# Reading a Minibinder Interface One Mutation at a Time

The target is CinA C-terminal domain-containing protein, from Lactobacillaceae: MDIPTLAKYLAKWKLTLTSAESLTSGTFQTHLAATPEAHDIYPGGFITYATEAKTKILGVPETVIDKCGVVSEEVAKKMAQQARKLAGTHFALGFTGAGGPTPLNGEPVGTVCIGVADRNTSIAKTYHFKGDPESIMAQSRQAGVDLLVSYLAI

The starting design is an 88-residue minibinder: GERQKKAHEEVKELLRSIAKEALEAGDTDADDLRVRLMRAAARFHKALSSGGNPVFTTKEEAEAYYDVAVEATDELIEEFERALEAQQ

Computed backbone of the complex, before any changes:
């Protein structure tokens, strides 16, 4: 499923989506906003590129970042949970990872954790993508869609 | 076909059961109910689309199913919200 198809599905069900984006730096939200359905499904979102922005903007606890690492499934889940809560959406995605060209906090380039949250539950998965930073961001966006689609059982 | 028509009636019955249970349980969150109904419809569609004799084999059949499920969901959410207002 691609982003335009996901947007049609969400709009049909009157469901809403946001994201908190580190390495992808808002490009998931950009692609979502470009859909004809955006006004019905996407109220806005969060770009928390720097570590401290995850706490200052999104409210991710510093203790979670310190304990689990900024590139971790726990931080990805917290980013999604906080984005969903603050934006008031049914679902949210959280993207954190080493987008390149250099490693981040000991994580190899292409290590990306993606979280999905609704009101009651959250899941996350770790990915190991190859390519340059733009390719890693594109693969991250598609993996975010795939994870959400799997989470929704669609 | 008869199999798709039966599936349409079965998904409506499934969704009505879930909404009734939510109301009887004292649930007050219509947004959460909408997500629950959507997931139930998706799971039922997936179950009927798998195996050796799937009920849905074309994009058009899947779209018709979801149109039915969405319409039922919208009606049930309106009923749920009205029931909650009557309790205030």

The structures and outcomes below are all computed; nothing was measured in a lab, so every effect on binding is a model's prediction.

## D31Y

Asp31 sits early in the binder's helix 2, facing the target's His90. What happens if this small, acidic residue becomes a large aromatic one, through the mutation D31Y? The mutant shows a predicted loss, so the starting design stays the current lead. Asp31 hydrogen-bonds to the target's His90 and packs against it. Tyr31 still packs on His90 and also reaches the target's Arg119, but its hydrogen bond now goes to the backbone of the target's Gly88. The missing hydrogen bond to His90 is a plausible reason for the drop, since the extra aromatic surface doesn't make up for it.

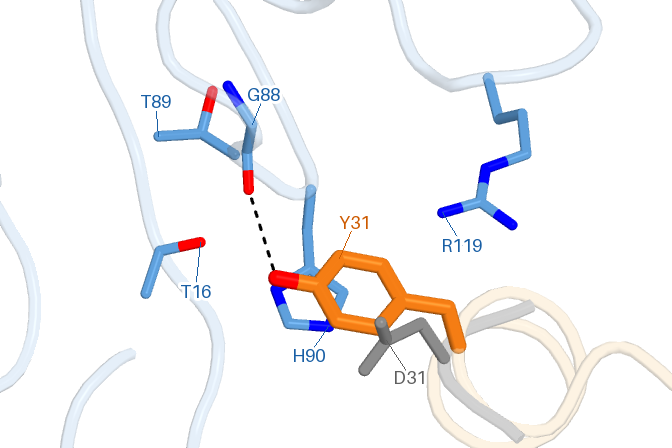
Close-up of D31Y, with the old side chain in gray, the new one in orange and target residues including His90, Gly88 and Arg119 in blue. Throughout, dashed lines are the polar contacts of just the one model drawn; the description keeps to bonds found in a majority of the models.

## D27E, A42S and G52P

Can three small adjustments add up to something? This mutant combines D27E and G52P, both in binder loops, with A42S in helix 2. There is no clear predicted change, and the current lead stays as it was. Neither loop position has a steady target contact before or after its mutation. Ala42 only grazes the target's Tyr9, Leu152, Ala153 and Ile154, whereas Ser42 forms a hydrogen bond with Tyr9. Elsewhere, the binder's Asp32 picks up a salt bridge with the target's Arg119. These look like useful additions, yet the prediction gives them no visible credit. Because the three mutations come together, a small benefit from one could also be hiding a small cost from another.

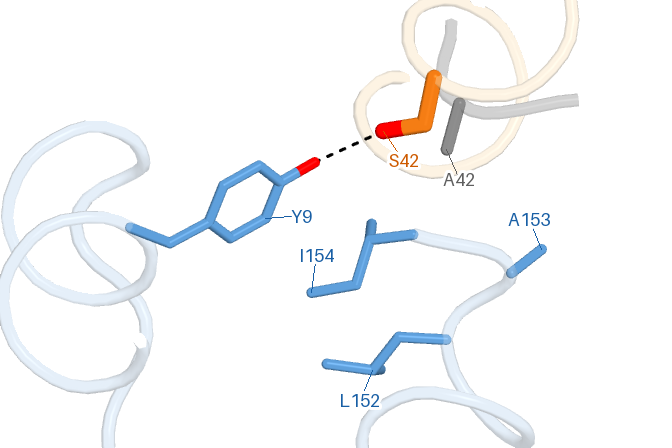
Close-up of A42S beside the target's Tyr9, Leu152, Ala153 and Ile154.

## K46R

Lys46 lies toward the end of helix 2, at the edge of the interface. Would arginine, which is also positively charged but has more ways to hydrogen-bond, do better there? K46R comes out level with the current lead, which is kept. Lys46 makes only slight contact with the target's Ala153. Arg46 packs against that residue and hydrogen-bonds to its backbone. On paper the contact is richer, but the predicted binding doesn't follow, perhaps because a flexible side chain at the rim has little to offer overall.

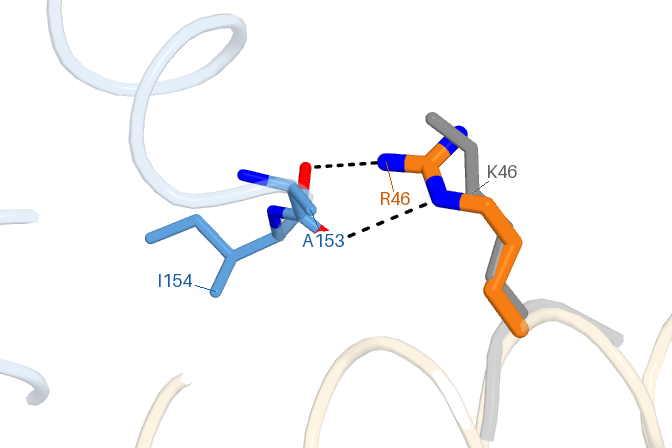
Close-up of K46R near the target's Ala153 and Ile154.

## V70P

Val70 is in the binder's helix 3, against the target's Lys12 and Trp13. What does proline do in its place, given that proline often fits poorly inside helices? V70P brings a predicted gain, and the mutant becomes the current lead. The contacts at the site itself are unchanged in kind: both Val70 and Pro70 pack on Lys12 and Trp13. The visible difference is nearby, where the binder's Tyr66 moves its packing from Trp13 to Lys12. That shift is not an obvious improvement, so the contacts don't really explain the gain.

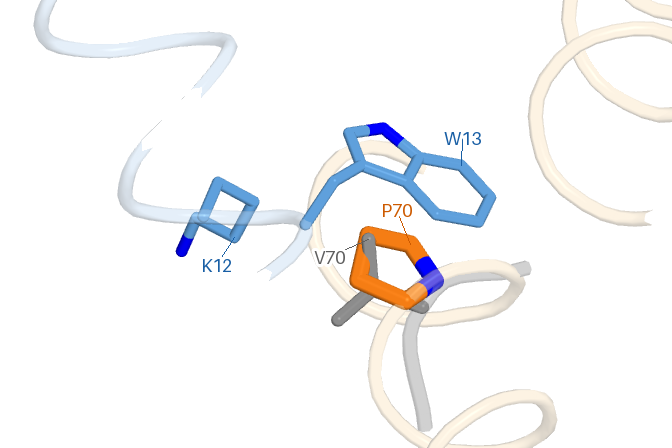
Close-up of V70P against the target's Lys12 and Trp13.

## D31S

Back at position 31, now with Pro70 in place, how much of aspartate's role can a small, uncharged serine fill? Nearly all of it, it seems: D31S makes no clear difference to predicted binding, and the current lead keeps Asp31. Ser31 gives up the packing on the target's His90 but holds on to the hydrogen bond. Set beside D31Y, which lost that bond and fared worse, this suggests that the hydrogen bond to His90 matters more here than the negative charge does.

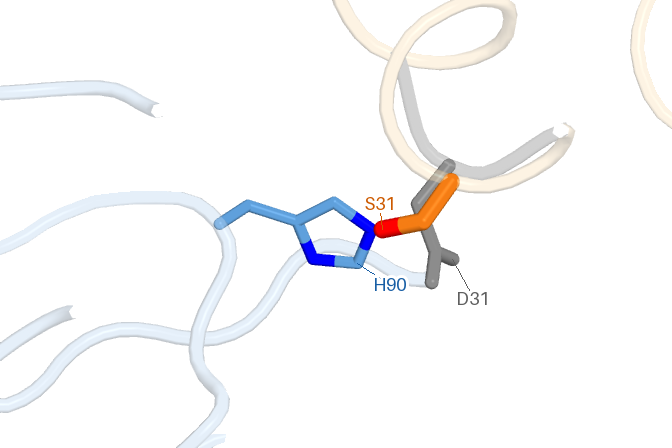
Close-up of D31S facing the target's His90.

## M38Q

Met38 sits mid-helix 2 in a largely greasy spot, packed against the target's Tyr9, Trp13, Leu15, Phe91 and Leu152. Can a polar side chain of similar length, glutamine, live there? M38Q leaves the prediction about where it was, so Met38 stays in the current lead. Gln38 keeps the packing on Tyr9, Trp13, Leu15 and Leu152, loses Phe91, and adds hydrogen bonds to Tyr9 and to the backbone of Leu152. Around it, the binder's Ala42 packs on the target's Ala153, and Lys46 hydrogen-bonds to the backbones of Ala153 and Ile154. A fair inference is that the new polar contacts roughly pay for the lost greasy surface.

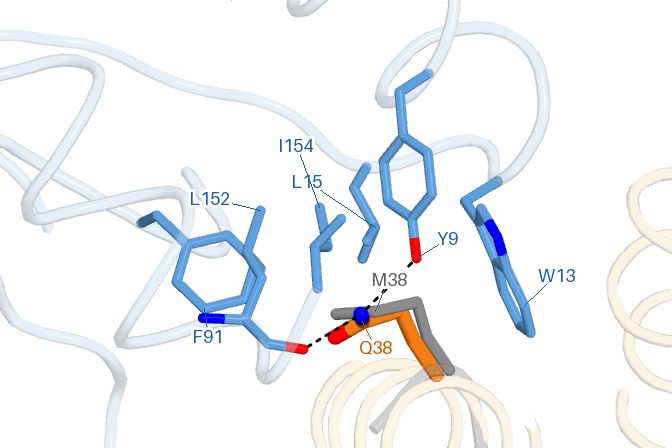
Close-up of M38Q among the target's Tyr9, Trp13, Leu15, Phe91, Leu152 and Ile154.

## M38F

If the pocket around position 38 is lined with aromatic and greasy residues, does an aromatic side chain suit it? M38F gives a predicted loss, and the current lead is unchanged. Phe38 still packs on the target's Tyr9, Trp13, Leu15 and Leu152, trading Phe91 for Ile154. The binder's Tyr66 also shifts, leaving Lys12 to pack on Tyr9 and Trp13. The number of greasy contacts hardly falls, so their loss is a poor explanation. More likely, the bulky, rigid ring fits this space less comfortably than the slim, flexible methionine.

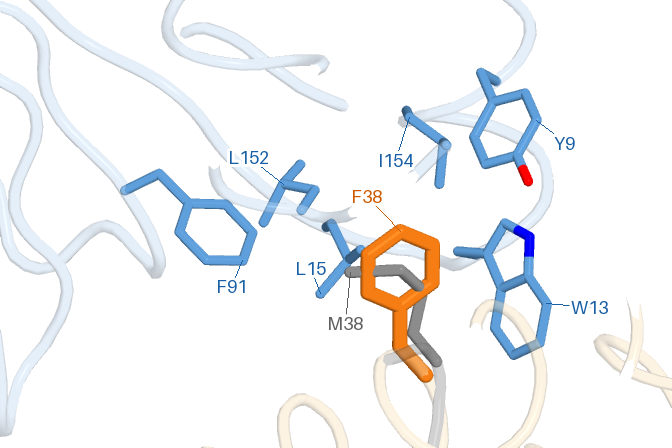
Close-up of M38F among the target's Tyr9, Trp13, Leu15, Phe91, Leu152 and Ile154.

## K46R, a second time

Does K46R behave differently now that the current lead carries Pro70? It doesn't: the mutant is again predicted to bind about as well as the lead, and Lys46 is retained. As before, Lys46 only grazes the target's Ala153, while Arg46 hydrogen-bonds to that residue's backbone. Two backgrounds give the same answer, which supports the view that either positively charged side chain will serve at this edge.

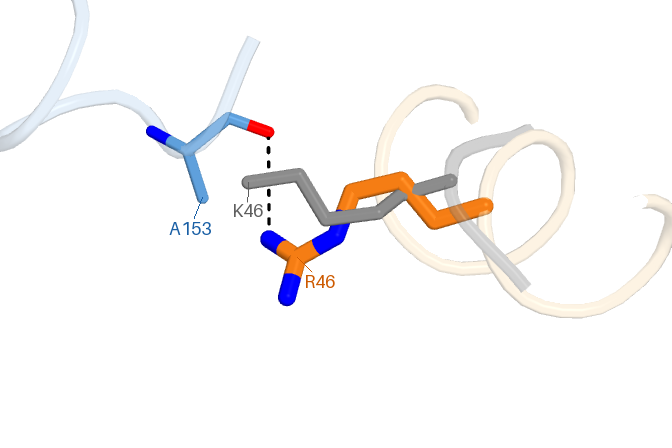
Close-up of K46R near the target's Ala153.

## L37W

Leu37 is in helix 2 but makes only light contact with the target's Trp13. Could a much larger tryptophan turn that into a real one? L37W produces a large predicted loss, and the current lead stands. Trp37 touches Trp13 no more than leucine did, while its neighbors rearrange. The binder's Val35 stops packing on the target's His90, Arg39 loses its salt bridge with Asp118, and Tyr66 leaves Lys12. New contacts from Arg39 to Leu152 and from Lys46 to the backbone of Ile154 don't compensate. The likely culprit is size: the added bulk seems to disturb the surroundings without gaining any grip of its own.

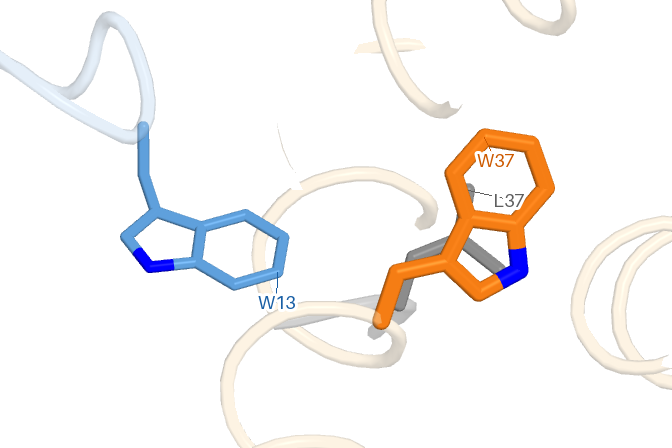
Close-up of L37W beside the target's Trp13.

## M38Q, R39L and P70V

What if M38Q returns in company, with R39L next to it on helix 2 and P70V restoring the original valine on helix 3? Together they give a predicted gain, and this mutant becomes the current lead. Gln38 makes the same contacts it made alone, including hydrogen bonds to the target's Tyr9 and to the backbone of Leu152. Arg39 had a salt bridge with the target's Asp118, plus packing on Tyr151 and a hydrogen bond to its backbone; Leu39 merely brushes Tyr151, Leu152 and Ala153. Val70 packs on Lys12 and Trp13 just as Pro70 did, and the binder's Tyr66 returns from Lys12 to Trp13.

The contact list alone would not forecast a gain, given what Arg39 gives up. M38Q by itself was neutral, and neither of the other two mutations was tested alone in this background, so the credit belongs to the combination.

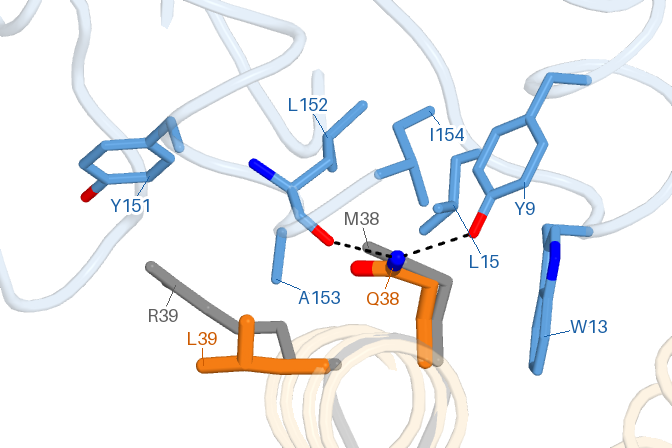
Close-up of M38Q and R39L near the target's Tyr9, Trp13, Leu15, Tyr151, Leu152, Ala153 and Ile154.

## R34E

Arg34, in helix 2, hydrogen-bonds to the backbone of the target's Trp13 and packs on Lys14 and Leu15. What follows from reversing its charge with R34E? A large predicted loss, so Arg34 remains in the current lead. Glu34 finds no steady target contact at all. The disturbance spreads: the binder's Asp31 loses both its hydrogen bond to His90 and its packing there, and Gln38 swaps its hydrogen bond with Tyr9 for one to the backbone of Trp13. Ala42 and Arg43 gain contacts with Trp13 and the backbone of Leu152, but to no evident benefit. The simplest inference is that glutamate, shorter and oppositely charged, cannot take over arginine's contacts.

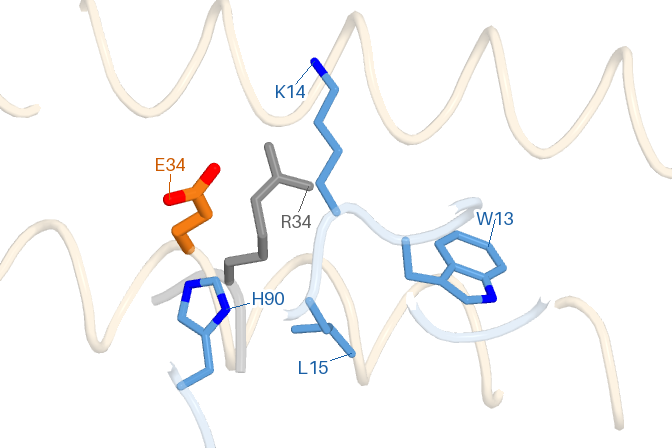
Close-up of R34E near the target's Trp13, Lys14, Leu15 and His90.

## Q38N

Asparagine carries the same amide group as glutamine on a shorter side chain. Does that small difference count at position 38? Q38N brings a large predicted loss, and the current lead keeps Gln38. Gln38 packs on the target's Tyr9, Trp13, Leu15 and Leu152, with hydrogen bonds to Tyr9 and to the backbone of Leu152. Asn38 retains none of these and makes just one hydrogen bond, to the backbone of Trp13. The binder's Ala42 also loses its packing on Ala153. Since the polar group is the same, reach is the probable reason.

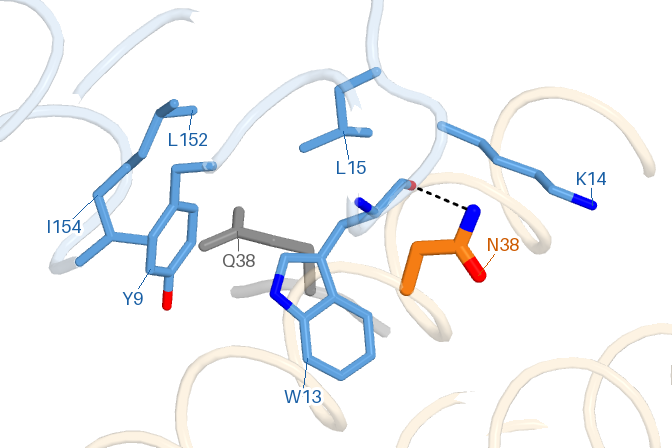
Close-up of Q38N among the target's Tyr9, Trp13, Lys14, Leu15, Leu152 and Ile154.

## D67E

On helix 3, Asp67 forms a salt bridge with the target's Lys12. Is the slightly longer glutamate an equal partner? D67E yields no clear predicted change, so the current lead stays with aspartate. Glu67 makes the same salt bridge with Lys12. The negative charge is kept and so is its partner, which fits the flat result; the extra length appears neither to help nor to hurt.

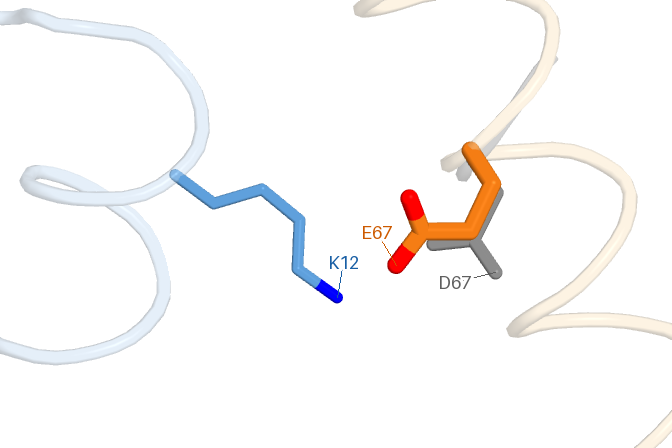
Close-up of D67E facing the target's Lys12.

## R34G

Glutamate at position 34 changed both charge and shape. What if the side chain is simply removed, with R34G? Again there is a large predicted loss, and the current lead is untouched. This time the model doesn't settle on a believable way for the two proteins to sit together, so there are no new contacts to read. What can be said is that glycine has no side chain to reach the backbone of the target's Trp13 or to cover Lys14 and Leu15. Its flexibility may also loosen the helix, though the prediction can't separate the two effects.

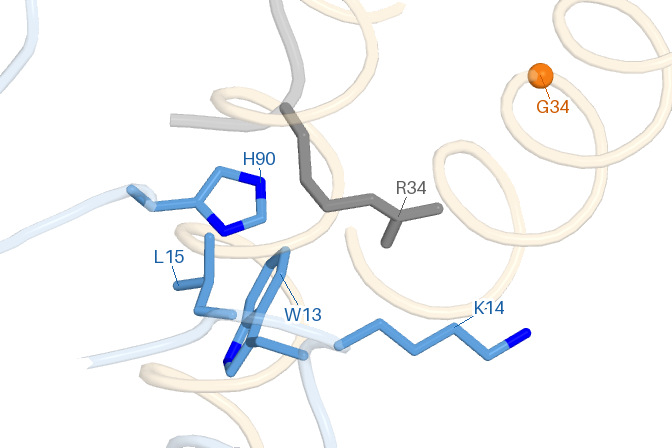
Close-up of R34G, laid onto the earlier design's pose, near the target's Trp13, Lys14, Leu15 and His90.

## D32W, R43L and D74W

Can larger or greasier side chains replace charged ones at several places at once? This mutant joins D32W and R43L in helix 2 with D74W in helix 3. The result is a large predicted loss, and the current lead carries on. In that lead, Asp32 hydrogen-bonds to the target's Asn120, Arg43 lightly touches Ala153, and Asp74 packs on Lys14 while forming a salt bridge with it. In the mutant no reliable arrangement emerges, so none of the replacements can be assigned a contact. Giving up two acidic side chains with polar partners probably hurts, but the three mutations can't be told apart.

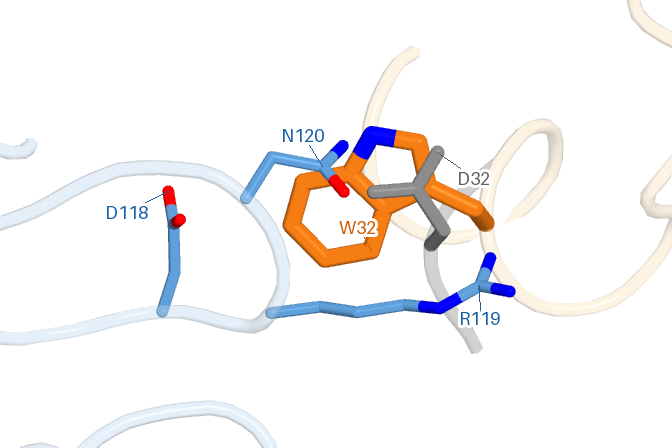
Close-up of D32W near the target's Asp118, Arg119 and Asn120.

## R34I, E63R and Y66L

Might a greasy isoleucine at position 34 work where glutamate and glycine did not, when joined by E63R and Y66L in helix 3? The combination suffers a large predicted loss, leaving the current lead in place. Before the change, the binder's Arg34 makes its familiar contacts with Trp13, Lys14 and Leu15, Glu63 just touches the target's Lys12, and Tyr66 packs on Trp13. Afterward the model offers no dependable pose. Losing Arg34 was costly in both earlier single mutants, so it is a likely contributor here, but the shares of E63R and Y66L remain unknown.

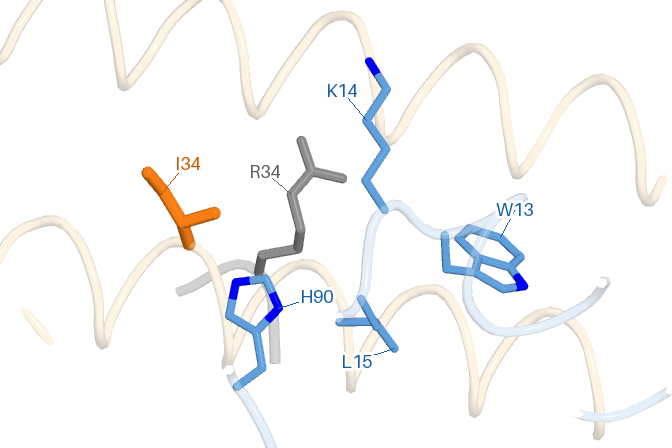
Close-up of R34I near the target's Trp13, Lys14, Leu15 and His90.

## A42E

Ala42 now packs on the target's Ala153. Would a long, charged glutamate find more to hold? A42E leads to a large predicted loss, and alanine stays in the current lead. Glu42 does gain a hydrogen bond to the target's Tyr9 and packs on Ile154. In exchange, the binder's Gln38 no longer packs on Tyr9 or Leu152. Serine at this position also bonded to Tyr9, in a mutant that broke even, so the polar contact itself is unlikely to be the problem. The size or charge of glutamate, crowding a small site, is the better guess.

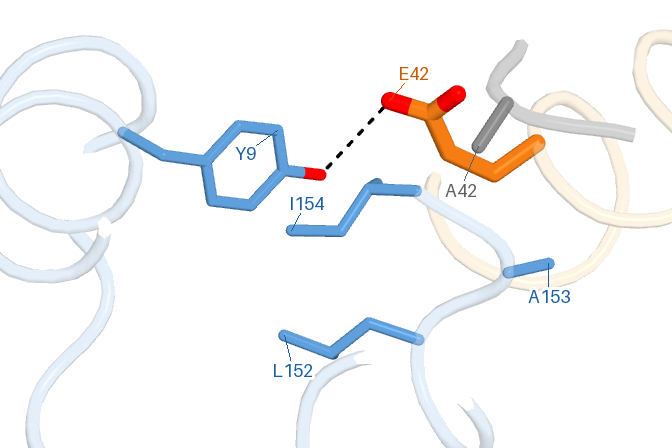
Close-up of A42E beside the target's Tyr9, Leu152, Ala153 and Ile154.

## R43K

Arg43 is in helix 2 and barely reaches the target's Ala153. Does it matter which positively charged residue sits there? According to the model it does: R43K gives a predicted gain and becomes the current lead. Yet Lys43 touches Ala153 as lightly as Arg43 did, the charge is the same, and no other contact changes. Nothing visible at the interface accounts for the improvement, so it is best taken as an unexplained preference.

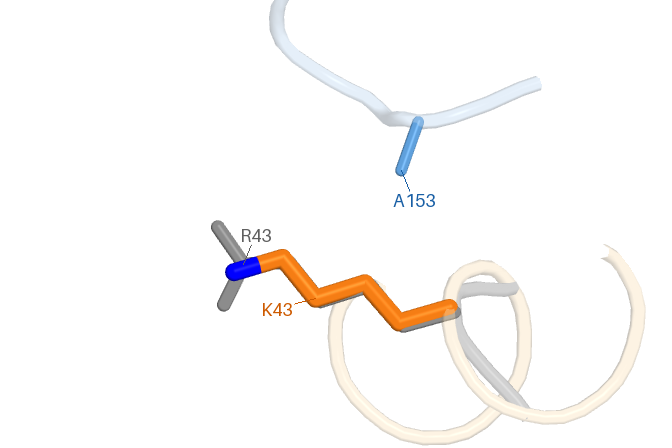
Close-up of R43K near the target's Ala153.

## The final design

The R43K mutant is the overall best, with a large predicted gain over the starting design. It differs from the start by M38Q, R39L and R43K, and has the original Val70: GERQKKAHEEVKELLRSIAKEALEAGDTDADDLRVRLQLAAAKFHKALSSGGNPVFTTKEEAEAYYDVAVEATDELIEEFERALEAQQ

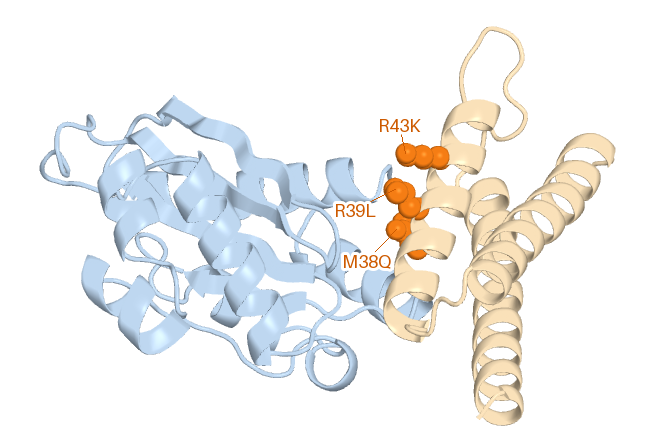
The whole final complex, with the target in pale blue, the binder in pale orange and the side chains that differ from the start as orange spheres.

## What this target wants from a binder

The predictions favor a helix 2 anchored by arginine at position 34, reaching the backbone of the target's Trp13 and covering Lys14 and Leu15. Glutamate and glycine each cost a great deal there, and isoleucine failed in company.

Position 38 wants a slim side chain with enough reach. Methionine and glutamine both serve; asparagine seems too short and phenylalanine too bulky. At position 31, a small side chain that hydrogen-bonds to the target's His90 is favored, whether aspartate or serine. Position 42 should stay small: alanine works, serine was tolerated alongside other changes, and glutamate was not.

On helix 3, an acidic residue at position 67 pairs with the target's Lys12, and either length will do. Asp74 makes a similar pairing with Lys14, though it was only changed along with other residues. The binder's Ala41, Tyr66, Ala69, Val70 and Thr73 all pack around the target's Trp13, which makes a small-to-medium greasy surface with one aromatic a sensible pattern to keep, if a largely untested one. Valine and proline at position 70 each appeared in a mutant that gained, so that choice stays open.

At the rim, lysine and arginine are interchangeable at position 46, while lysine is preferred at 43 for reasons the contacts don't show. Leucine at 39 is supported only as part of a combination. Above all, the predictions advise against forcing bulk into places with little contact to gain, as tryptophan at position 37 illustrates, and against counting new contacts as progress when they unsettle the ones already there.